# Minibinder mutants against an antitoxin SocA-like Panacea domain

The target is a bacterial antitoxin SocA-like Panacea domain-containing protein.

Target sequence: MYSIYQIAGWFFSKEYAMSSKKLQKLCWYAYSWYIALNSDPEDGHLERLITDVPGAEAWVHGPVFRDLYTDFRYNEYTKTKNAQIENLDKDTLDFLERIWNVYGSFSGEQLEEMTHNEAPWMNARKDVDKFESSNKLINDRDIFQEYLNR

Starting binder sequence: DPRNVEVRLRKGGRVRLVLPVNDAPDEANKVELIVDIERLPDGSLRAEASLRTKQGEARATIFVLPGGIVAVIVMYRDGDQLVPDLFRIRVR

Folding the sequences together gives this model.
């Protein structure tokens, strides 16, 4: 499928000076909804949009893709800015536009709050104090179940 | 279950579904999902979603997926929280 930098690069192009927090959460919701919409529970296999990372980590301020954070913090988004988003196929572009239509008008802070109220993030932090740092990966099956149960 | 619906639709047919999104007693908070689906002569589906709601923050987006599935994500306010719900419509 695609890299975290291609997906982030697409969102990065939608809004001038997008905050790191907002970019992370948009990538998180694209990752999450792709699993929910394209996976078959009978199959036992979950379909991923982003395949070059193990997933997102359950940080204090919500889900974070570590490699994307590194690109932001230490590399001035060079990988994100240079990602070949022209390689995204039509179905993927349509999917990302639909995610943008739902989430793109919210601030990074609003998006963070939403993630704090969802099972995938909460479950990954159930043994972690509210302000304690953690790098635990958020479980893909919890993502799938979150939207099946709503 | 309004979140998991099945309909039958012949080529050239059209259907409008009106689905409750929430169980709010007042008009200010009530959200309803309207889905219009057409099966084109070539057998493919065309679908559109809209919301009947006074919530300014409510959003919907729609996907036509393989296997005759129309999926709609609806974002709306439930109390103090913005929440997403997923609606699946199997079109046979």
């Amino acid at each position: 499928m695609y890299s975290i930098y291609q997906i982030a690069g697409w969102f990065f192009s939608k809004e001038y000076a997008m905050s790191s927090k907002k970019l992370q959460k948009l990538c998180w919701y694209a990752y999450s909804w792709y699993i929910a919409l394209n996976s078959d529970p009978e199959d036992g296999h979950l379909e991923r949009l982003i395949t070059d990372v193990p997933g997102a980590e359950a940080w204090v301020h919500g889900p974070v893709f570590r490699d994307l954070y590194t690109d932001f913090r230490y590399n001035e988004y060079t990988k994100t800015k240079n990602a070949q988003i022209e390689n995204l196929d039509k179905d993927t572009l349509d999917f990302l536009e639909r995610i943008w239509n739902v989430y793109g008008s919210f601030s990074g802070e609003q998006l963070e709050e939403m993630t704090h109220n969802e099972a995938p993030w909460m479950n990954a932090r159930k043994d972690v104090d509210k302000f304690e740092s953690s790098n635990k990966l958020i479980n893909d099956r919890d993502i799938f179940q979150e939207y099946l149960n709503r | 279950d309004p979140r998991n619906v099945e309909v039958r639709l012949r080529k050239g047919g059209r259907v409008r579904l009106v689905l409750p999104v929430n169980d709010a007693p007042d008009e200010a908070n009530k959200v309803e999902l309207i889905v219009d689906i057409e099966r084109l002569p070539d057998g493919s589906l065309r679908a559109e979603a809209s919301l009947r709601t006074k919530q300014g923050e409510a959003r919907a987006t729609i996907f036509v997926l393989p296997g005759g599935i129309v999926a709609v994500i609806v974002m709306y306010r439930d109390g103090d929280q913005l929440v997403p719900d997923l609606f699946r419509i199997r079109v046979r």

Nothing here is measured; every structure and every effect on binding is predicted.

## 1. Mutant Gln81Ala

Benchmarked against the starting design, the Gln81Ala mutant ranks lower for predicted binding. Gln81, on binder strand 7, rests against target Asn117, whereas the alanine mutant cannot be placed reliably on the target. Alanine may be too short to supply that contact. The starting design remains the running best.

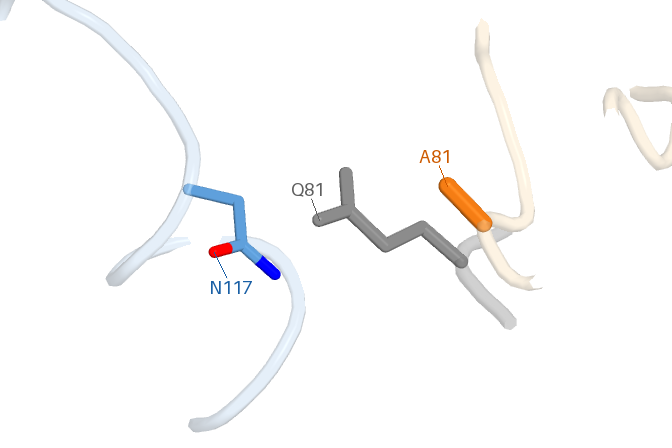
Binder Gln81Ala beside target Asn117, with the old side chain in gray, the new one in orange and the target in blue. Here and below, any dashes link polar atoms that lie close in one sampled model; the text goes by what most predictions agree on, which may be fewer bonds.

## 2. Mutant Arg3Glu

The Arg3Glu mutant is dropped, as it is predicted to bind the target worse. Arg3 lies in a binder loop and hydrogen-bonds to the backbone of target Arg150; with glutamate, no dependable binding mode emerges. A plausible cause is that a charged glutamate side chain cannot donate a hydrogen bond.

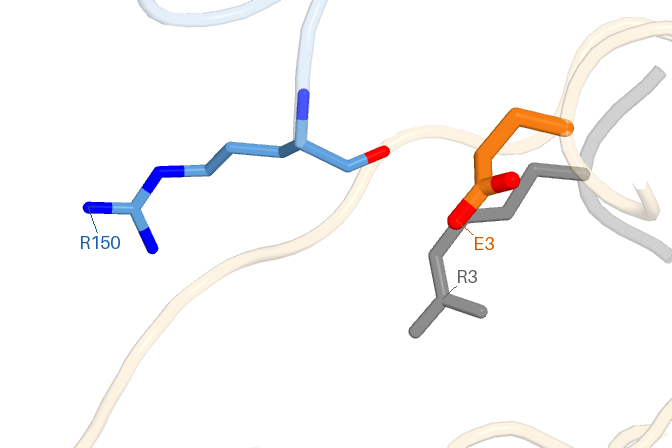
Binder Arg3Glu with target Arg150.

## 3. Mutant Ile62Leu

From what the model says, Ile62Leu likely diminishes binding, and it is not kept. Ile62, on binder strand 5, hydrogen-bonds to target Arg98 through its backbone. Leucine offers the same backbone groups, yet the mutant's placement is uncertain, so the contacts do not explain the loss.

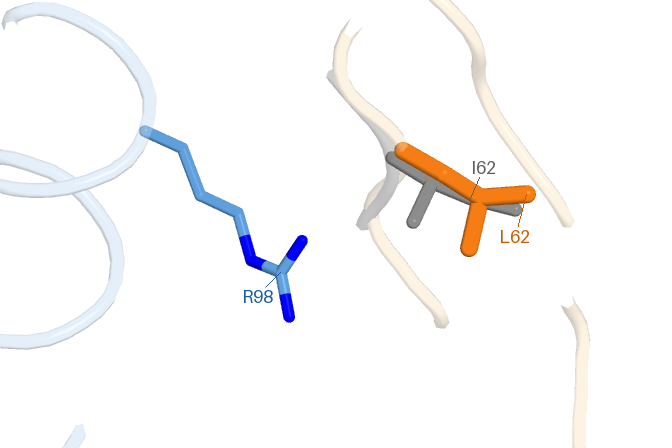
Binder Ile62Leu with target Arg98.

## 4. Mutant Phe63Met

Phe63Met in the binder is expected to lower affinity for the target sharply, and it is discarded. Phe63, on strand 5, lies against target Leu37, Phe95 and Arg98, while methionine gives no trustworthy complex. Both residues are hydrophobic, which suggests that this patch needs the broad, rigid face of a ring as well as nonpolar character.

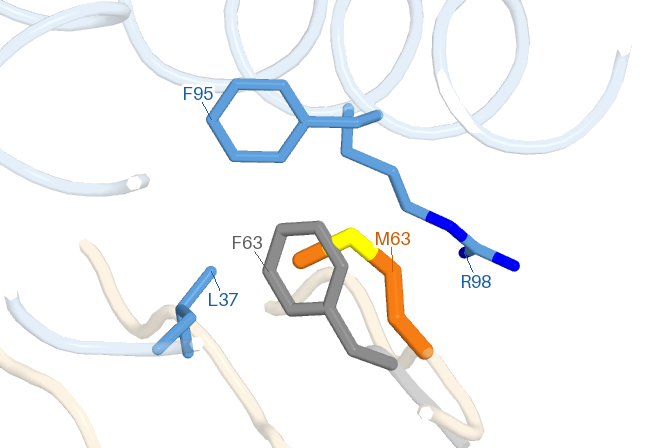
Binder Phe63Met with target Leu37, Phe95 and Arg98.

## 5. Mutant Phe63Val

According to the prediction, the Phe63Val mutant binds the target worse than the running best. Its position on the target is also unresolved. Short, branched valine probably cannot span target Leu37, Phe95 and Arg98 as the ring does. Neither aliphatic replacement stands in for phenylalanine, so the binder keeps Phe63.

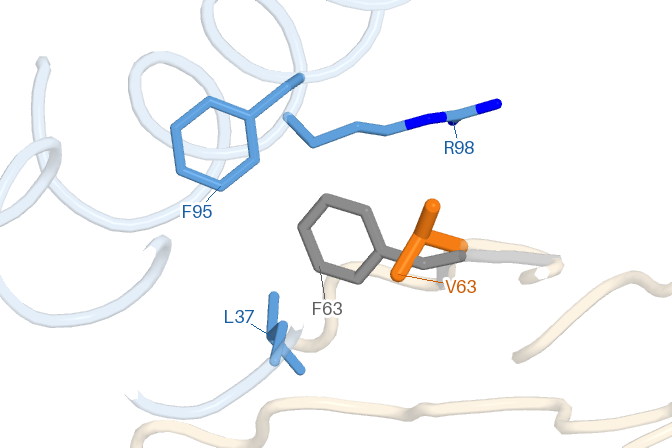
Binder Phe63Val laid onto the earlier design's pose, with target Leu37, Phe95 and Arg98.

## 6. Mutant Met75Val

Set against the running best, the Met75Val mutant ranks far higher for predicted binding and takes its place. On binder strand 6, methionine and valine touch the same target residues: Val102, Tyr103, Phe106 and Met114. Valine is compact and favors β-strands, so it may let the sheet settle more comfortably on this hydrophobic patch.

Changes elsewhere fit that reading. Binder Glu57 gains a hydrogen bond to target Gln110, binder Arg59 meets target Phe106, and binder Leu86 forms a backbone-to-backbone hydrogen bond with target Arg150. Binder Pro84 loses contact with target Trp33.

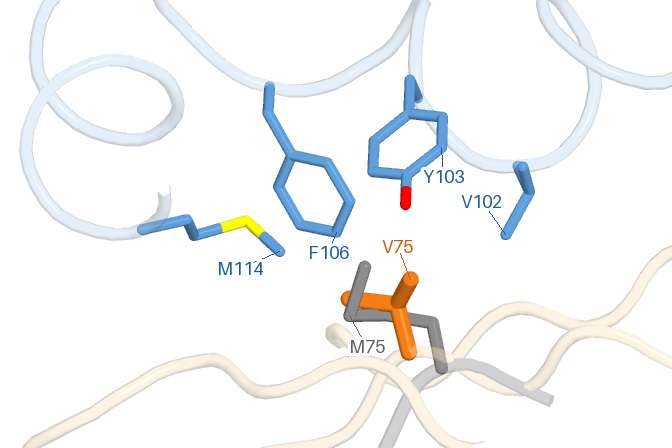
Binder Met75Val with target Val102, Tyr103, Phe106 and Met114.

## 7. Mutant Ile62Ala

The Ile62Ala mutant brings no predicted gain or loss, and it is not carried forward. Alanine preserves the hydrogen bond from the strand 5 backbone to target Arg98, so the isoleucine side chain appears dispensable in this background. Hydrogen bonds from binder Thr61 and Leu86 to the backbones of target Arg98 and Arg150, respectively, disappear without evident cost.

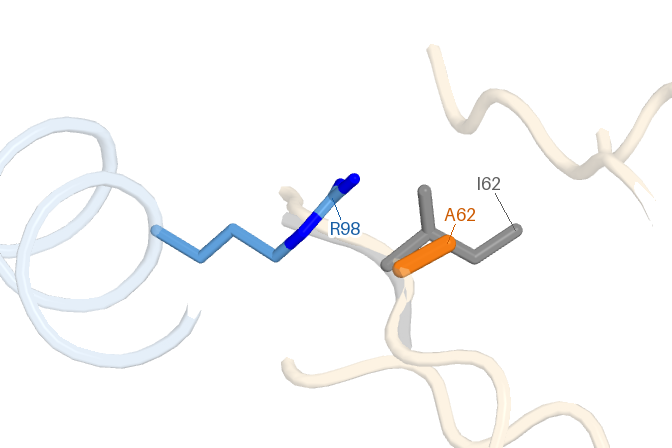
Binder Ile62Ala with target Arg98.

## 8. Mutant Leu86Asp

Going by the model, Leu86Asp likely diminishes binding severely, and it is rejected. Leu86, on binder strand 7, leans on target Trp33 and pairs with the backbone of target Arg150. Aspartate trades both interactions for a salt bridge to that arginine. The ion pair apparently cannot make up for the lost packing and backbone bond, and a charge is likely costly beside a hydrophobic surface.

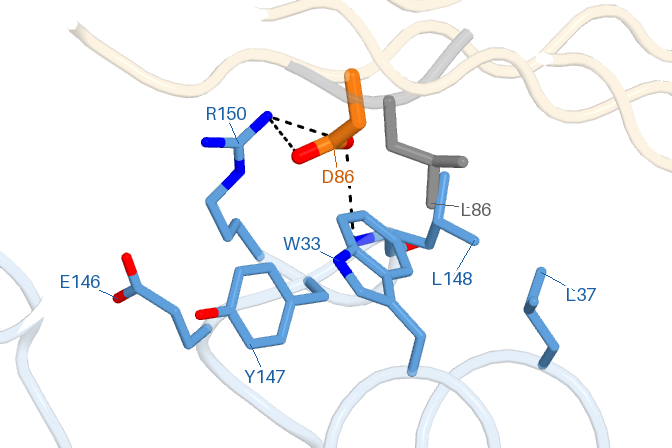
Binder Leu86Asp with target Trp33, Leu37, Leu148 and Arg150.

## 9. Mutant Asp85Arg

Asp85Arg in the binder is expected to raise affinity for the target, and it joins Met75Val in the running best. This strand 7 position only grazes target Arg150, whether it holds aspartate or arginine. Elsewhere, binder Arg3 gains hydrogen bonds to the backbones of target Asn149 and Arg150 and settles against the latter, while binder Pro84 loses its backbone hydrogen bond to target Arg150.

The benefit may therefore be indirect, through the binder's Arg3 loop. Simple charge matching, which would favor aspartate near an arginine, does not account for it.

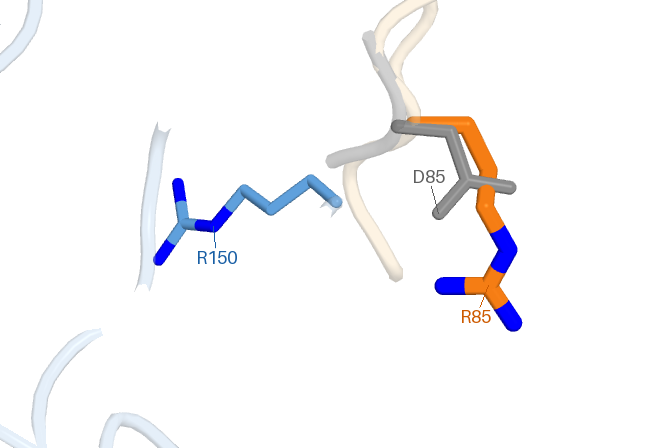
Binder Asp85Arg with target Arg150.

## 10. Mutant Gln81Tyr

According to the prediction, the Gln81Tyr mutant binds no differently from the running best, which stays as it is. Glutamine only skims target Asn117 in this background, and tyrosine does the same. The ring seems to find little extra surface to cover, and a new contact between binder Leu65 and target Leu37 brings no net benefit.

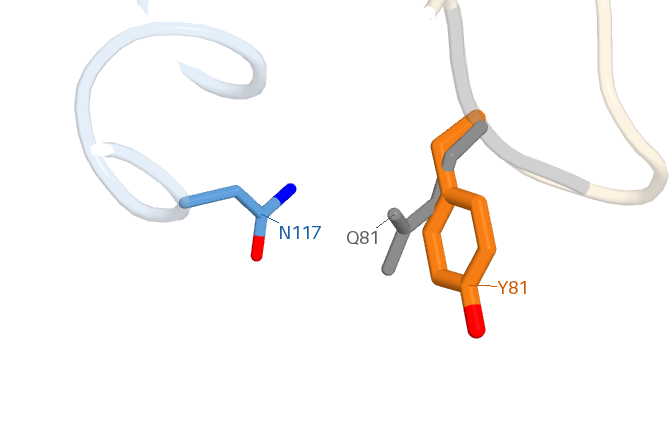
Binder Gln81Tyr with target Asn117.

## 11. Mutant Gln81Arg

Benchmarked against the running best, the Gln81Arg mutant ranks equally for predicted binding, so glutamine stays. Arginine turns a glancing contact with target Asn117 into close packing and a hydrogen bond. That bond may merely repay the cost of displacing water and ordering a long side chain.

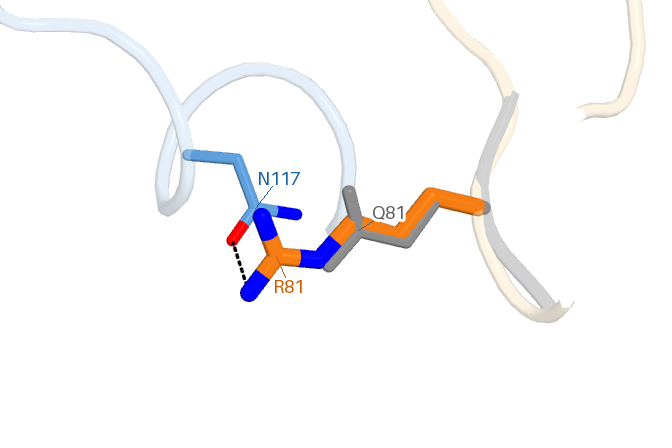
Binder Gln81Arg with target Asn117.

## 12. Mutant Arg3Gln

The Arg3Gln mutant shows neither gain nor loss in modelled binding, and it is set aside. Glutamine retains the loop's hydrogen bond to the backbone of target Arg150, but gives up the packing there and the bond to target Asn149. Read alongside Arg3Glu, which comes from an earlier background, this suggests that a hydrogen-bond donor matters more here than a positive charge.

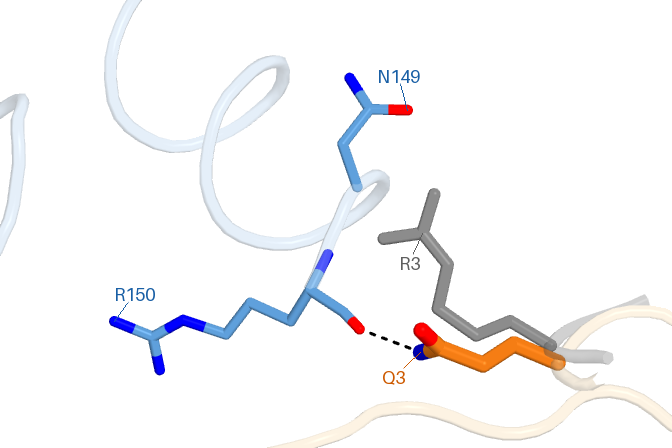
Binder Arg3Gln with target Asn149 and Arg150.

## 13. Mutant Thr61Gly

From what the model says, Thr61Gly likely enhances binding, and the running best becomes Thr61Gly+Met75Val+Asp85Arg. Thr61, on binder strand 5, sits against target Arg98 and Val102 and hydrogen-bonds to the Arg98 backbone. Glycine hardly reaches either residue.

Meanwhile, binder Leu65 meets target Leu37 and binder Ile73 meets target Val102, although binder Glu57 loses its bond to target Gln110. Removing the side chain may let the sheet approach the target helix more closely, improving the fit of its hydrophobic neighbors.

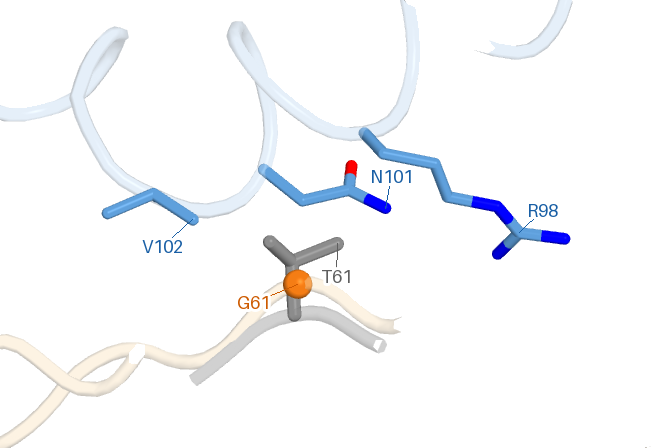
Binder Thr61Gly with target Arg98, Asn101 and Val102.

## 14. Mutant Ile73Val

Ile73Val in the binder is expected to leave affinity for the target intact, and it is not adopted. From strand 6, both side chains reach target Trp33 and Val102. Valine keeps the branched, hydrophobic shape, so the extra carbon of isoleucine appears to contribute little.

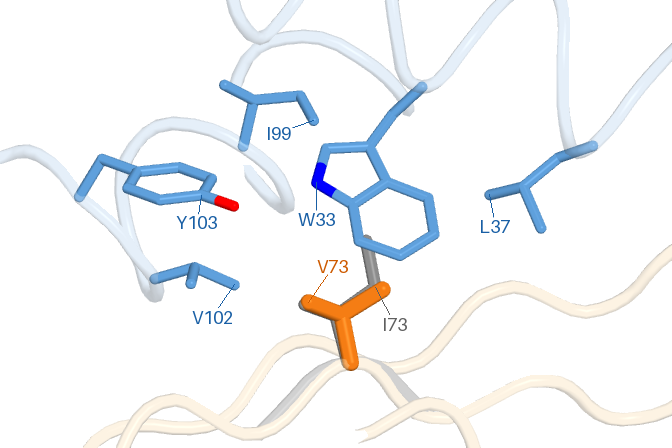
Binder Ile73Val with target Trp33, Leu37, Ile99, Val102 and Tyr103.

## 15. Mutant Ile73Phe

According to the prediction, the Ile73Phe mutant binds far worse than the running best, so isoleucine stays. The ring still touches target Trp33 and Val102, but binder Leu86 loses its contacts with target Leu148 and Arg150, including the backbone hydrogen bond. Since valine is tolerated, excess bulk is the likely problem, perhaps pushing the neighboring strand away from the target.

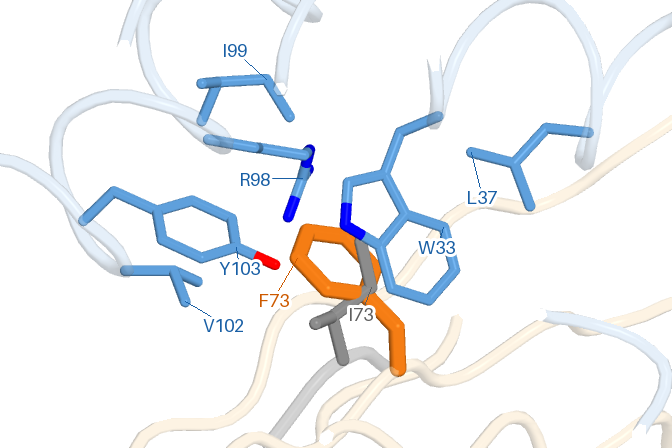
Binder Ile73Phe with target Trp33, Leu37, Arg98, Ile99, Val102 and Tyr103.

## 16. Mutant Pro84Asp

Compared with the running best, the Pro84Asp mutant ranks about equally for predicted binding and is not kept. Pro84, on binder strand 7, rests on target Arg150. Aspartate keeps that contact, adds a salt bridge to it, hydrogen-bonds to target Tyr103 and touches target Met114.

Binder Glu57 also regains its bond to target Gln110, while binder Arg3 stops packing against target Arg150. The cost of stripping water from a carboxylate may cancel the added interactions.

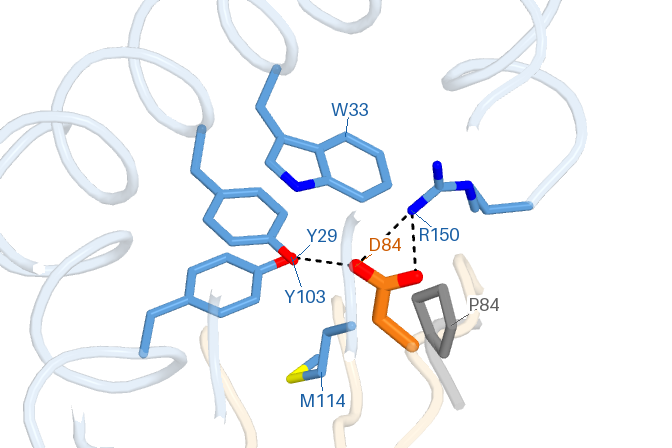
Binder Pro84Asp with target Tyr29, Trp33, Tyr103, Met114 and Arg150.

## 17. Mutant Glu57Ser

The Glu57Ser mutant yields no gain and no loss in computed binding, leaving the running best unchanged. At this strand 5 position, both glutamate and serine merely brush target Phe106. With so little contact, neither length nor charge seems to count for much.

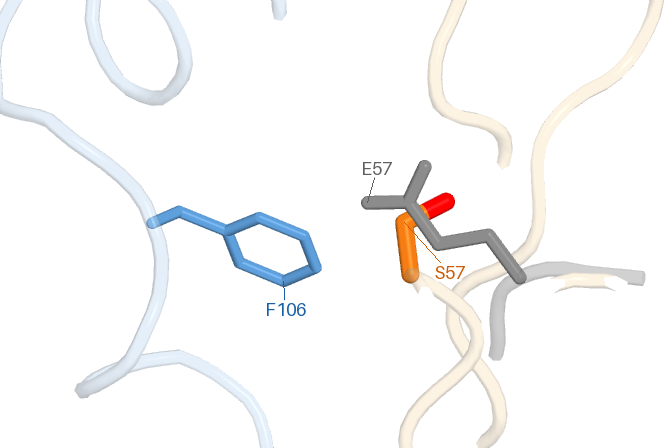
Binder Glu57Ser with target Phe106.

## 18. Mutant Arg59His

By the model's account, Arg59His likely has no effect on binding, and arginine is retained. On binder strand 5, either residue lies against target Val102 and Phe106 and hydrogen-bonds to target Ser105. Histidine seems to offer the same useful combination of a packing surface and a polar nitrogen.

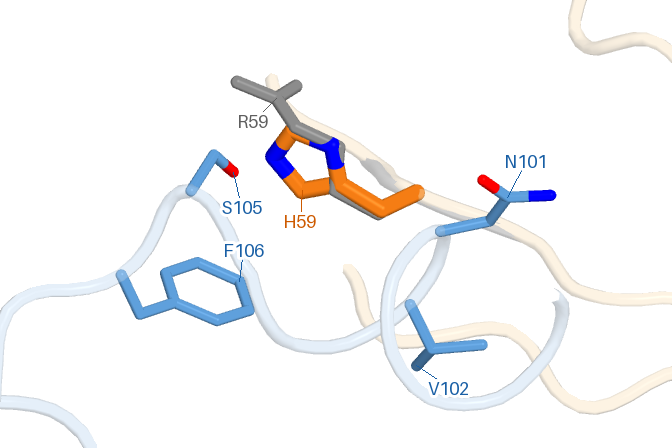
Binder Arg59His with target Asn101, Val102, Ser105 and Phe106.

## Overall best design

The best design is Thr61Gly+Met75Val+Asp85Arg. It ranks far above the start for predicted binding, and its interface is modelled with confidence.

Final binder sequence: DPRNVEVRLRKGGRVRLVLPVNDAPDEANKVELIVDIERLPDGSLRAEASLRTKQGEARAGIFVLPGGIVAVIVVYRDGDQLVPRLFRIRVR

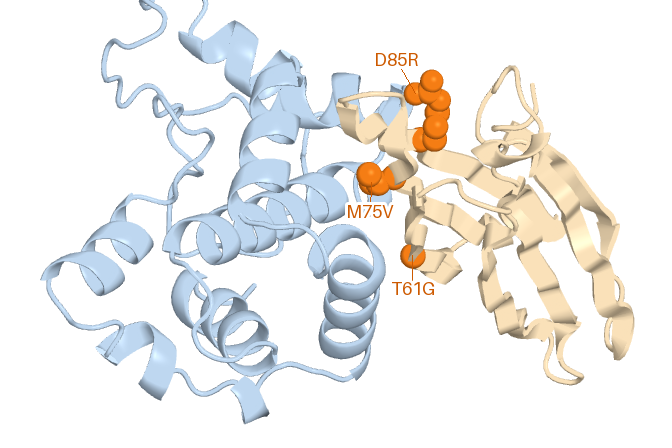
The whole final complex, with the target in pale blue, the binder in pale orange and the Thr61Gly+Met75Val+Asp85Arg sites as orange spheres.

## What this target wants from a binder

The predictions favor a β-sheet that lays well-sized hydrophobic side chains across the target's helices. Binder position 63 prefers phenylalanine, against target Leu37, Phe95, Arg98 and Ile99. Position 75 prefers compact valine, against target Val102, Tyr103, Phe106 and Met114, and position 73 accepts isoleucine or valine beside target Trp33 and Val102. Binder Leu86 covers target Trp33 and Leu148 while pairing with the backbone of target Arg150. Binder Leu65, Leu82 and Arg88 add further contacts, but their preferences are untested.

Around this core, the predictions favor glycine at binder position 61 and arginine at 85, both probably acting through other residues. Position 3 appears to need a hydrogen-bond donor for the target backbone, and position 59 suits a residue that can both pack and bond to target Ser105.

The mutations predicted to do most harm are methionine at binder position 63, bulky phenylalanine at 73 and charged aspartate at 86. Valine at 63, glutamate at 3, leucine at 62 and alanine at 81 are also disfavored, at least in the starting design. Extra polar contacts at 81 and 84 bring no computed gain, so the predictions favor refining the fit of the hydrophobic core over adding bonds around it.